# Mutations at the interface between a minibinder and a bacterial response regulator

The surface covered by the binder consisted mostly of two loops of a bacterial response regulator, together with parts of the adjoining helices. The binder, an 85-residue miniprotein, faced this surface with its second and fourth helices. All structures and binding effects described here were computed, and none was measured experimentally.

Target sequence: MAEAKPRVLVVDDDPDLLDLVQRSLSAYGFDVQTHTSALGVSNIVRASEPDFVLIDVNFPALKGDKVVGLARQYAPPGTRFILYSASDEAKLRSLAIASGADGYISKSVQGAELAQKLNAMRLKPRPASPNRNPSPVES

Starting binder sequence: SFQADAKGLEDPYKVLYAFKQLSKIIANSKEPIKDAEKALEAAKSAHAKAVKKVKEDPTPENIVYRDTVFEAIDLMKLVIDQLNN

Predicted complex (target, then binder):
């Protein structure tokens, strides 16, 4: 049996960026799903259980690092959340630490280099998370 | 003024579109906390109706709508928290 392709959810409000990343990562053996809004990320993560979530830090009215905290509650333990932004590296590193993201990648990294970084991260053990499943029911 | 009454939140794709537009409106608002609070209350009202609809008619479409509006509540709470920083 063939092994399943690694699954990447890419979240960004720029549809041209999403199209580019989807085509390039697909060419390198990734199964890519794209989404243009912070709304719906938790539902997609729960339903599709991606290996990676690449999420932009700049959404209108809401920073993507805040979305990481919410969406992680619905993700399996193996899902890695990666900030993917045009911001400089020092700012991205600070945001990744503050949000609890598993990593960060600059938007200047695309194509083969992006695929290489995701594959390298996939091979590293992820620290155990203390967080658990949230309660979905609201009275 | 936000025009997201119950009519605009009855469809998962309409909810996604409305939230995307609302986020842009709040980002450019003179009173972004006030506008976000109005949006949160509208989302809570829509969620209450969606919960009742699922109890009466638990189709996959109604369940997805309920869950999408619930996520919108959580996201709007994050927006308000961010604006208060």
């Amino acid at each position: 049996m063939a092994e399943a392709k690694p699954r990447v959810l890419v979240v960004d409000d720029d549809p041209d960026l999403l199209d580019l990343v989807q085509r390039s990562l697909s060419a390198y053996g990734f199964d890519v799903q794209t989404h243009t809004s912070a709304l719906g990320v938790s539902n997609i993560v729960r339903a599709s259980e991606p290996d990676f979530v690449l999420i932009d830090v700049n959404f209108p009215a809401l920073k993507g690092d805040k979305v990481v905290g919410l969406a992680r509650q619905y993700a399996p333990p193996g899902t890695r959340f990666i900030l993917y932004s045009a911001s400089d590296e020092a700012k991205l590193r600070s945001l990744a630490i503050a949000s609890g993201a598993d990593g960060y990648i600059s938007k200047s990294v695309q194509g083969a280099e992006l695929a290489q970084k995701l594959n390298a991260m996939r091979l590293k053990p992820r620290p155990a998370s203390p967080n658990r499943n949230p309660s979905p029911v609201e009275s | 003024s936000f025009q997201a009454d119950a009519k605009g939140l009855e469809d998962p794709y309409k909810v996604l579109y409305a939230f995307k537009q609302l986020s842009k409106i709040i980002a450019n608002s003179k009173e972004p906390i006030k506008d976000a609070e109005k949006a949160l209350e509208a989302a809570k009202s829509a969620h209450a109706k969606a919960v009742k609809k699922v109890k009466e008619d638990p189709t996959p479409e109604n369940i997805v709508y309920r869950d999408t509006v619930f996520e919108a509540i959580d996201l709007m709470k994050l927006v308000i928290d961010q604006l208060n920083n």

One target loop ran from Thr36 to Gly40 and presented Leu39, while the other ran from Phe59 to Lys63 and presented Pro60, Ala61 and Leu62. Target Leu70 lay on a neighbouring helix. Each variant was built on and compared with the reference, meaning the best design up to that point, and its mutations were carried forward only if it became the new reference.

## The binder face over the target loops and Leu70

Phe19Gly and Ser23Tyr, when placed in the starting design, shifted predicted binding unfavorably. On binder helix 2, Phe19 had rested against target Leu39 and Ser23 against target Pro60, but the variant could not be placed reliably on the target. Glycine removes a hydrophobic side chain and tends to destabilize helices, while tyrosine adds considerable bulk, so either could have been responsible.

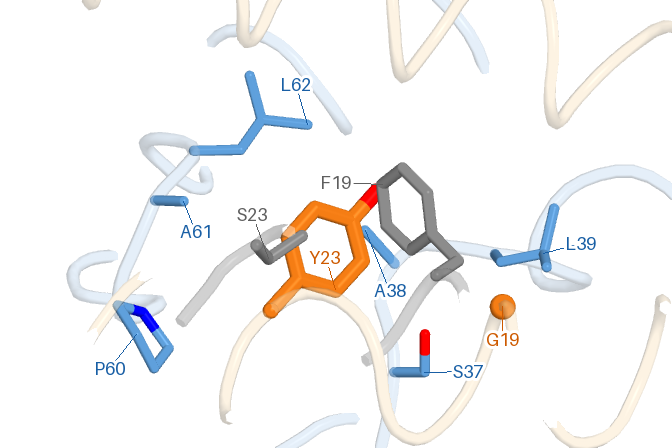
Phe19Gly and Ser23Tyr near target Leu39 and Pro60, with old side chains in gray, new ones in orange and target residues in blue. These views use one predicted model apiece and draw its polar contacts as dashes; the discussion ignores those that don't recur across predictions.

With Phe70Arg and Gln82Val, the complex was predicted to be less stable. Binder Phe70 had only grazed target Tyr74, whereas Gln82 had hydrogen-bonded to the backbone of target Ala61 and Lys63 and lain against Leu62. No dependable arrangement emerged for the variant. A valine side chain cannot form those bonds, which offered a plausible cause, although the arginine may also have contributed.

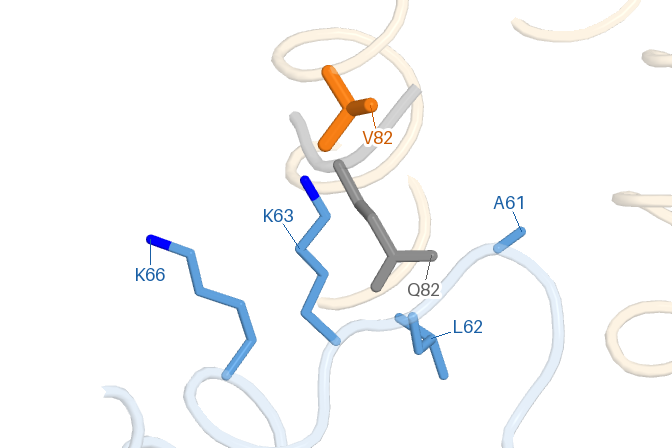
Gln82Val beside target Ala61, Leu62 and Lys63.

The calculations indicated that Phe70Trp with Leu78Lys was roughly neutral toward complex formation. Binder Leu78 had contacted target Leu70, but neither new side chain engaged the target consistently, and the binder sat in a different pose. The contacts did not explain why this was tolerated, and the reference was kept.

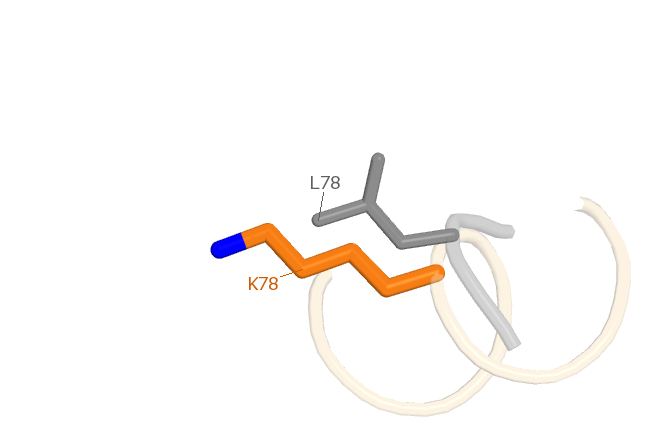
Leu78Lys, with the reference binder superposed on the variant's pose.

Ala27Leu with Leu75Trp was classified computationally as affinity-reducing. Binder Ala27 had fitted against target Pro60 and Ala61, and Leu75 had sat among target Ala38, Leu39, Leu62 and Leu70. The variant had no well-defined binding mode. Both mutations enlarged side chains that already met the target, which suggested crowding at one or both sites.

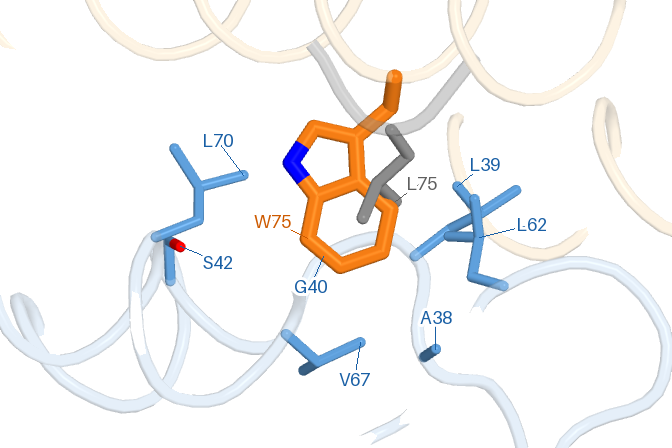
Leu75Trp among target Ala38, Leu39, Leu62 and Leu70.

Introducing Thr68Arg and Leu78Thr moved computed binding in an unfavorable direction. These helix 4 positions had touched target Leu39 and Leu70, respectively, and after mutation the binder's placement became uncertain. A long, charged arginine may have suited Leu39 poorly, and a short, polar threonine may have failed to cover Leu70.

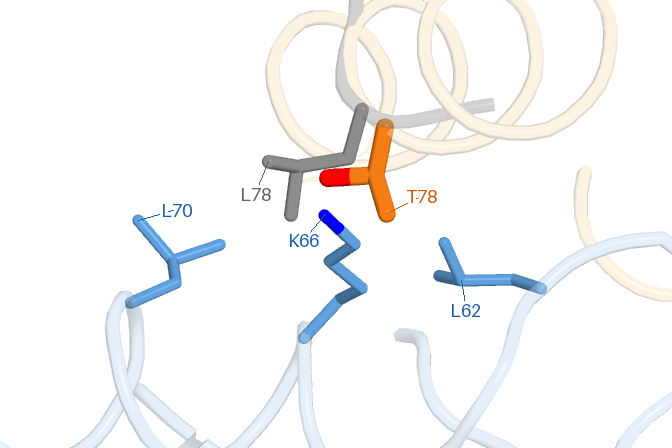
Leu78Thr near target Lys66 and Leu70, with the variant superposed on the reference pose.

When the binder acquired Leu75Phe alone, the modelled complex became less stable. The leucine had bridged both target loops and target Leu70, whereas phenylalanine yielded no reliable docked structure. Because both residues are hydrophobic, the result pointed to shape: a rigid, flat ring probably fitted this recess less well than a branched aliphatic chain.

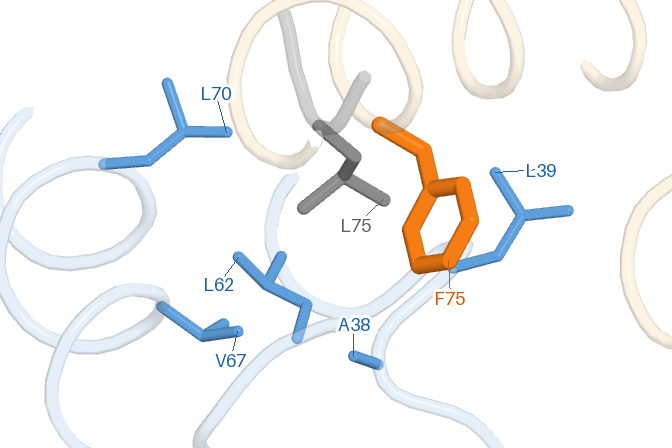
Leu75Phe among target Ala38, Leu39, Leu62, Val67 and Leu70.

## Helix 2 beside target Pro60

According to the calculations, Ser23Gln strongly favored complex formation, and this variant became the reference. Serine had simply touched target Pro60, while glutamine kept that contact and added a hydrogen bond to the proline's backbone. Its greater length probably brought an amide within reach of the carbonyl oxygen, without the bulky ring of the tyrosine tried earlier. Contacts also appeared between binder Phe2 and target Ile44, and between binder Lys20 and target Ser37.

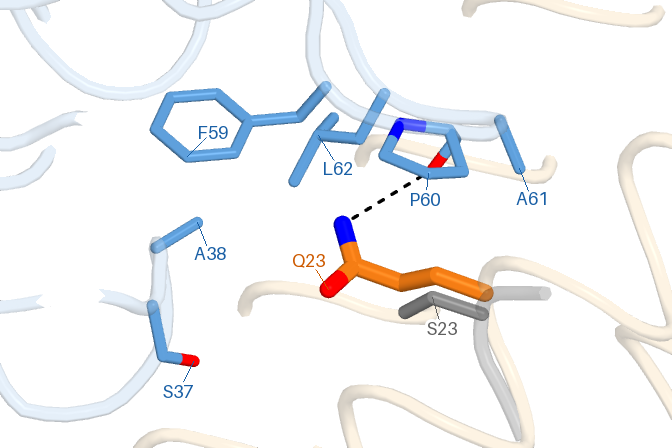
Ser23Gln beside target Phe59, Pro60 and Ala61.

## Along helix 4

Phe19Tyr and Glu71Leu, placed in the new reference, shifted predicted binding sharply for the worse. Binder Glu71 had hydrogen-bonded to the backbone of target Gly40, Val41 and Ser42, and also to Asn43, while Phe19 had lain against target Leu39. The variant could not be positioned with confidence. A carboxylate suits the exposed backbone NH groups at the start of a helix, and leucine cannot satisfy them. This was the likelier cause, though the tyrosine hydroxyl was not tested separately.

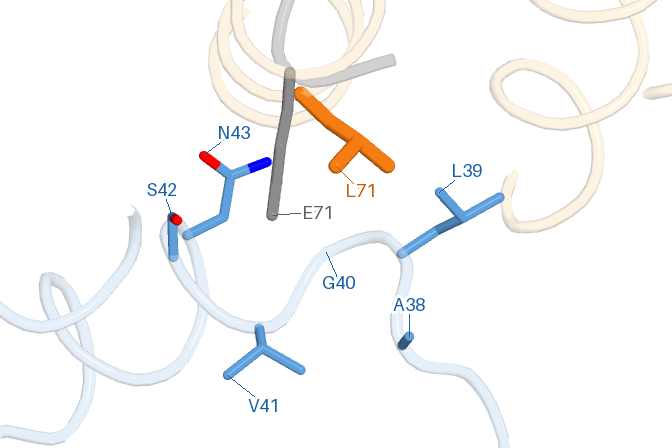
Glu71Leu beside target Gly40, Val41, Ser42 and Asn43.

With Ala72Val and Leu78Tyr, the complex was expected to be far less stable. Binder Ala72 had met target Leu39, and Leu78 had lain against target Lys66 and Leu70, but no trustworthy pose was obtained after mutation. Either larger side chain may have held helix 4 away from the surface, and valine is also less suited to a helix than alanine.

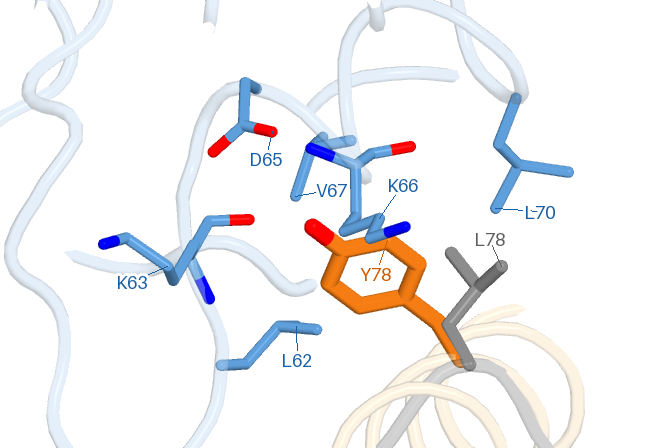
Leu78Tyr near target Lys66 and Leu70, with the variant superposed on the reference pose.

The calculations indicated that Asp74Phe disfavored complex formation. Phenylalanine touched target Leu70 as aspartate had, but binder Leu78 lost its own contact with that residue. The hydrogen bond from binder Glu71 to target Asn43 also disappeared, as did the contact of binder Phe2 with target Ile44. The ring thus seemed to disturb its neighbours, despite having a hydrophobic partner.

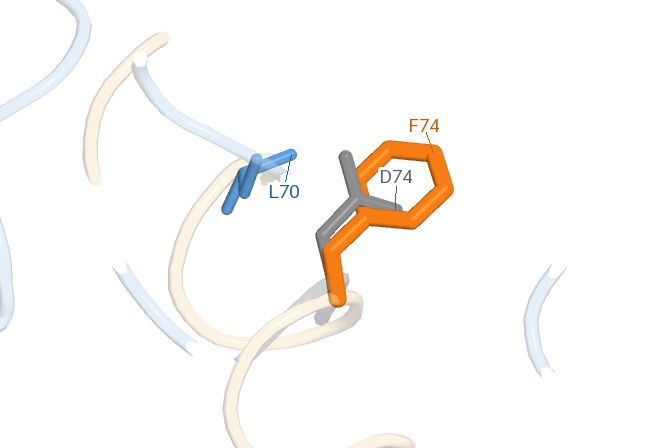
Asp74Phe beside target Leu70.

Tyr13Lys with Val79Ile was classified as affinity-enhancing in the predictions, and both mutations entered the reference. Binder position 13, in a loop, made no lasting target contact with either side chain. Val79 had touched only target Leu62 in the preceding reference, whereas isoleucine also reached Ala61. Its extra carbon may have improved the fit, although an indirect effect of Lys13 could not be excluded. The gain came despite lost contacts of binder Phe2 with target Ile44 and binder Leu75 with target Leu62.

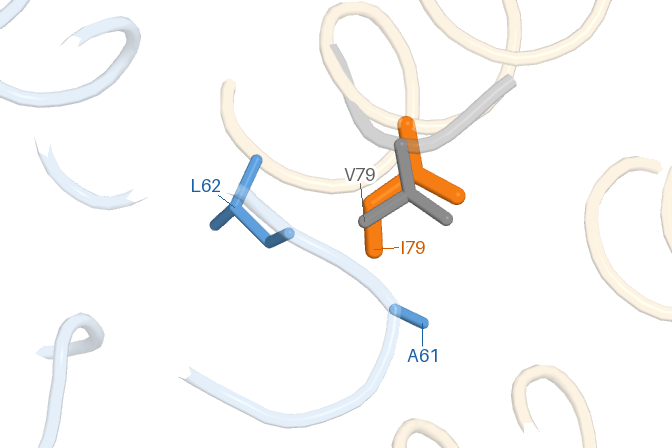
Val79Ile beside target Ala61 and Leu62.

Asp74Pro left predicted binding about where it was, and it was not retained. Proline preserved the contact with target Leu70, while a salt bridge from binder Asp67 to target Arg46 and the contact of binder Leu75 with target Ala38 were lost. Proline usually strains a helix, and the contacts did not account for its tolerance here. The result did suggest that the cost of Asp74Phe arose from bulk more than from loss of charge.

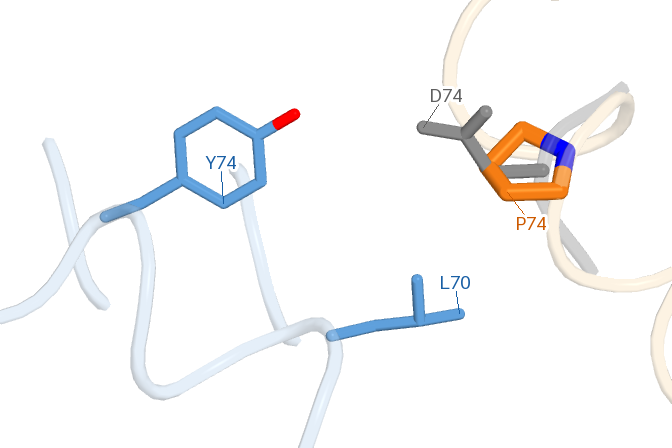
Asp74Pro near target Leu70 and Tyr74.

Once the binder acquired Phe70Val and Glu71Lys, the computed complex was much less stable. Binder Phe70 had only brushed target Tyr74, but Glu71 had held the hydrogen-bond network spanning target Gly40 to Asn43. The variant's binding mode was unresolved. Lysine reverses the charge and cannot accept those bonds, so this pair again implicated Glu71 without isolating it.

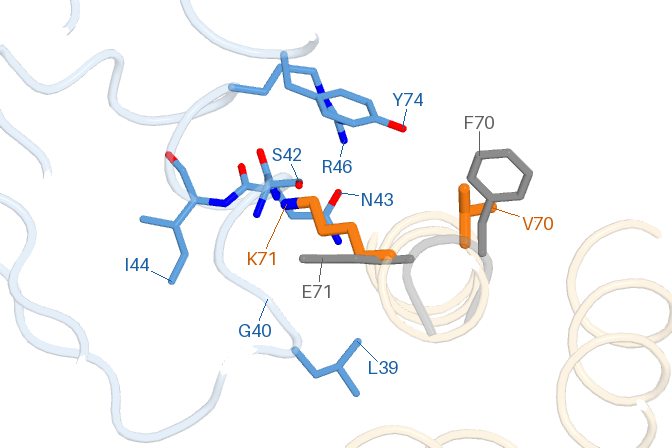
Phe70Val and Glu71Lys near target Gly40, Ser42, Asn43 and Tyr74, with the variant superposed on the reference pose.

In the calculations, Val64Leu with Tyr65His favored complex formation, and the pair was carried forward. Neither binder position held a steady contact with the target before or after mutation, but binder Lys20 gained a hydrogen bond to the backbone of target Thr36. The effect was presumably indirect, perhaps through the higher helix propensity of leucine or altered packing within the binder.

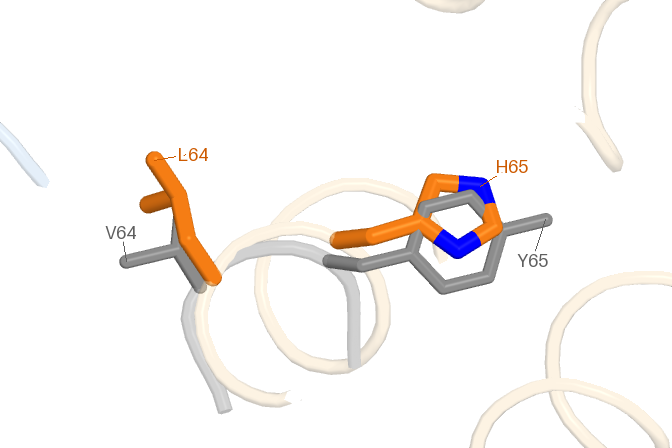
Val64Leu and Tyr65His on the binder.

## Side chains facing the two target loops

Gln82Phe was classified computationally as strongly affinity-reducing. Phenylalanine still touched target Lys63, but it gave up the contact with Leu62 and the hydrogen bonds to the backbone of Ala61 and Lys63. Binder Lys20 also lost its bond to target Thr36, and a new contact between binder Leu16 and target His35 did not compensate. This site appeared to need a polar partner, in keeping with the earlier variant containing Gln82Val.

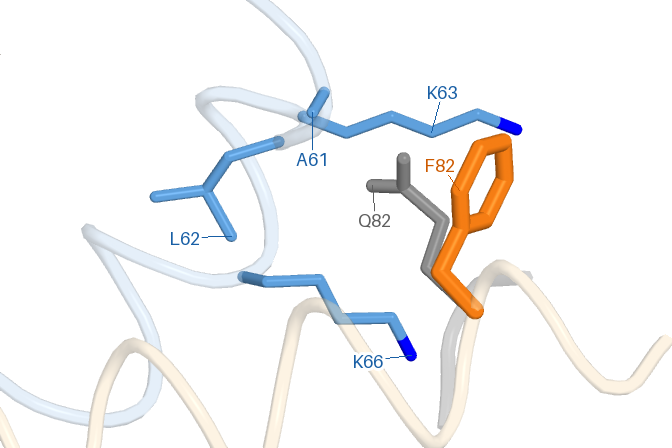
Gln82Phe beside target Ala61, Leu62 and Lys63.

Glu71Asp and Ile79Leu together shifted modelled binding unfavorably. Aspartate still touched target Leu39 and bonded to the backbone of Gly40, but no longer bonded to Val41, Ser42 or Asn43. Leucine kept the contacts with target Ala61 and Leu62, while the bond from binder Lys20 to target Thr36 was lost. The shorter reach of aspartate was the most evident explanation, although the altered branching at position 79 may have mattered too.

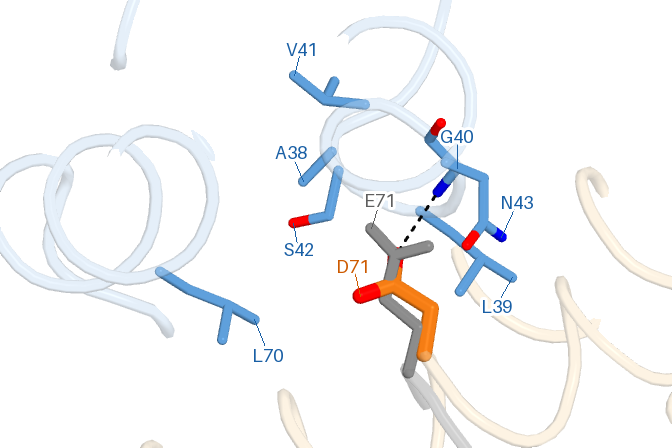
Glu71Asp beside target Leu39, Gly40, Val41, Ser42 and Asn43.

With Lys24Trp and Ile79Trp, the complex was predicted to be far less stable. The tryptophans kept their predecessors' target partners, Pro60 for position 24 and Ala61 and Leu62 for position 79. However, binder Ile26 and Ala27 both lost contact with target Ala61, and binder Lys20 no longer bonded to target Thr36. One or both large rings may have propped helix 2 away from the target.

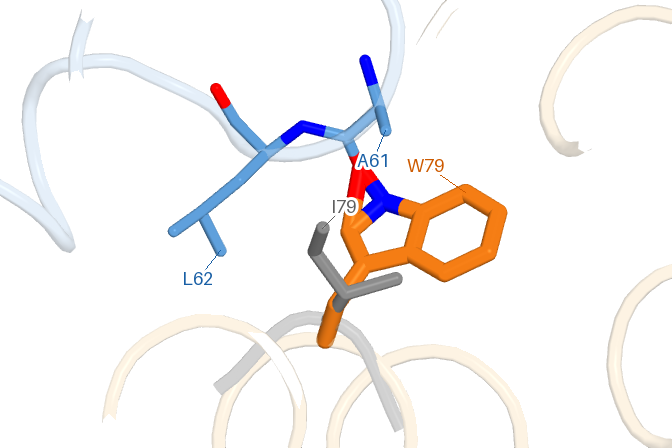
Ile79Trp beside target Ala61 and Leu62.

## The interface as a whole

The best design carried Tyr13Lys, Ser23Gln, Val64Leu, Tyr65His and Val79Ile. Its predicted binding was far better than that of the starting design, and its interface was modelled with confidence.

Final binder sequence: SFQADAKGLEDPKKVLYAFKQLQKIIANSKEPIKDAEKALEAAKSAHAKAVKKVKEDPTPENILHRDTVFEAIDLMKLIIDQLNN

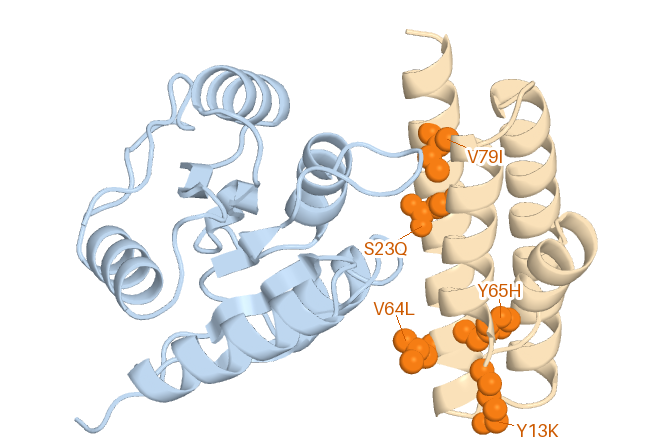
The final complex, with the target in pale blue, the binder in pale orange and the side chains that differ from the start as orange spheres.

The predictions favored polar side chains long enough to bond to the target's exposed backbone: binder Gln23 at target Pro60, Glu71 at target Gly40 to Ser42, and Gln82 at target Ala61 and Lys63. Single mutations supported both glutamines, whereas the case for Glu71 rested on paired mutations that consistently fared worse.

Between these anchors, the predictions favored closely fitted, mostly nonpolar packing. Binder Leu16, Phe19, Thr68 and Ala72 surrounded target Leu39, and binder Leu75 and Leu78 covered target Leu70. Binder Ile26, Ala27 and Ile79 met target Ala61 and its neighbours. The changes to avoid were removing or shortening the polar anchors and adding aromatic bulk within the contact face, as seen directly at binder positions 74, 75 and 82 and suggested by paired mutations at positions 23, 24, 78 and 79.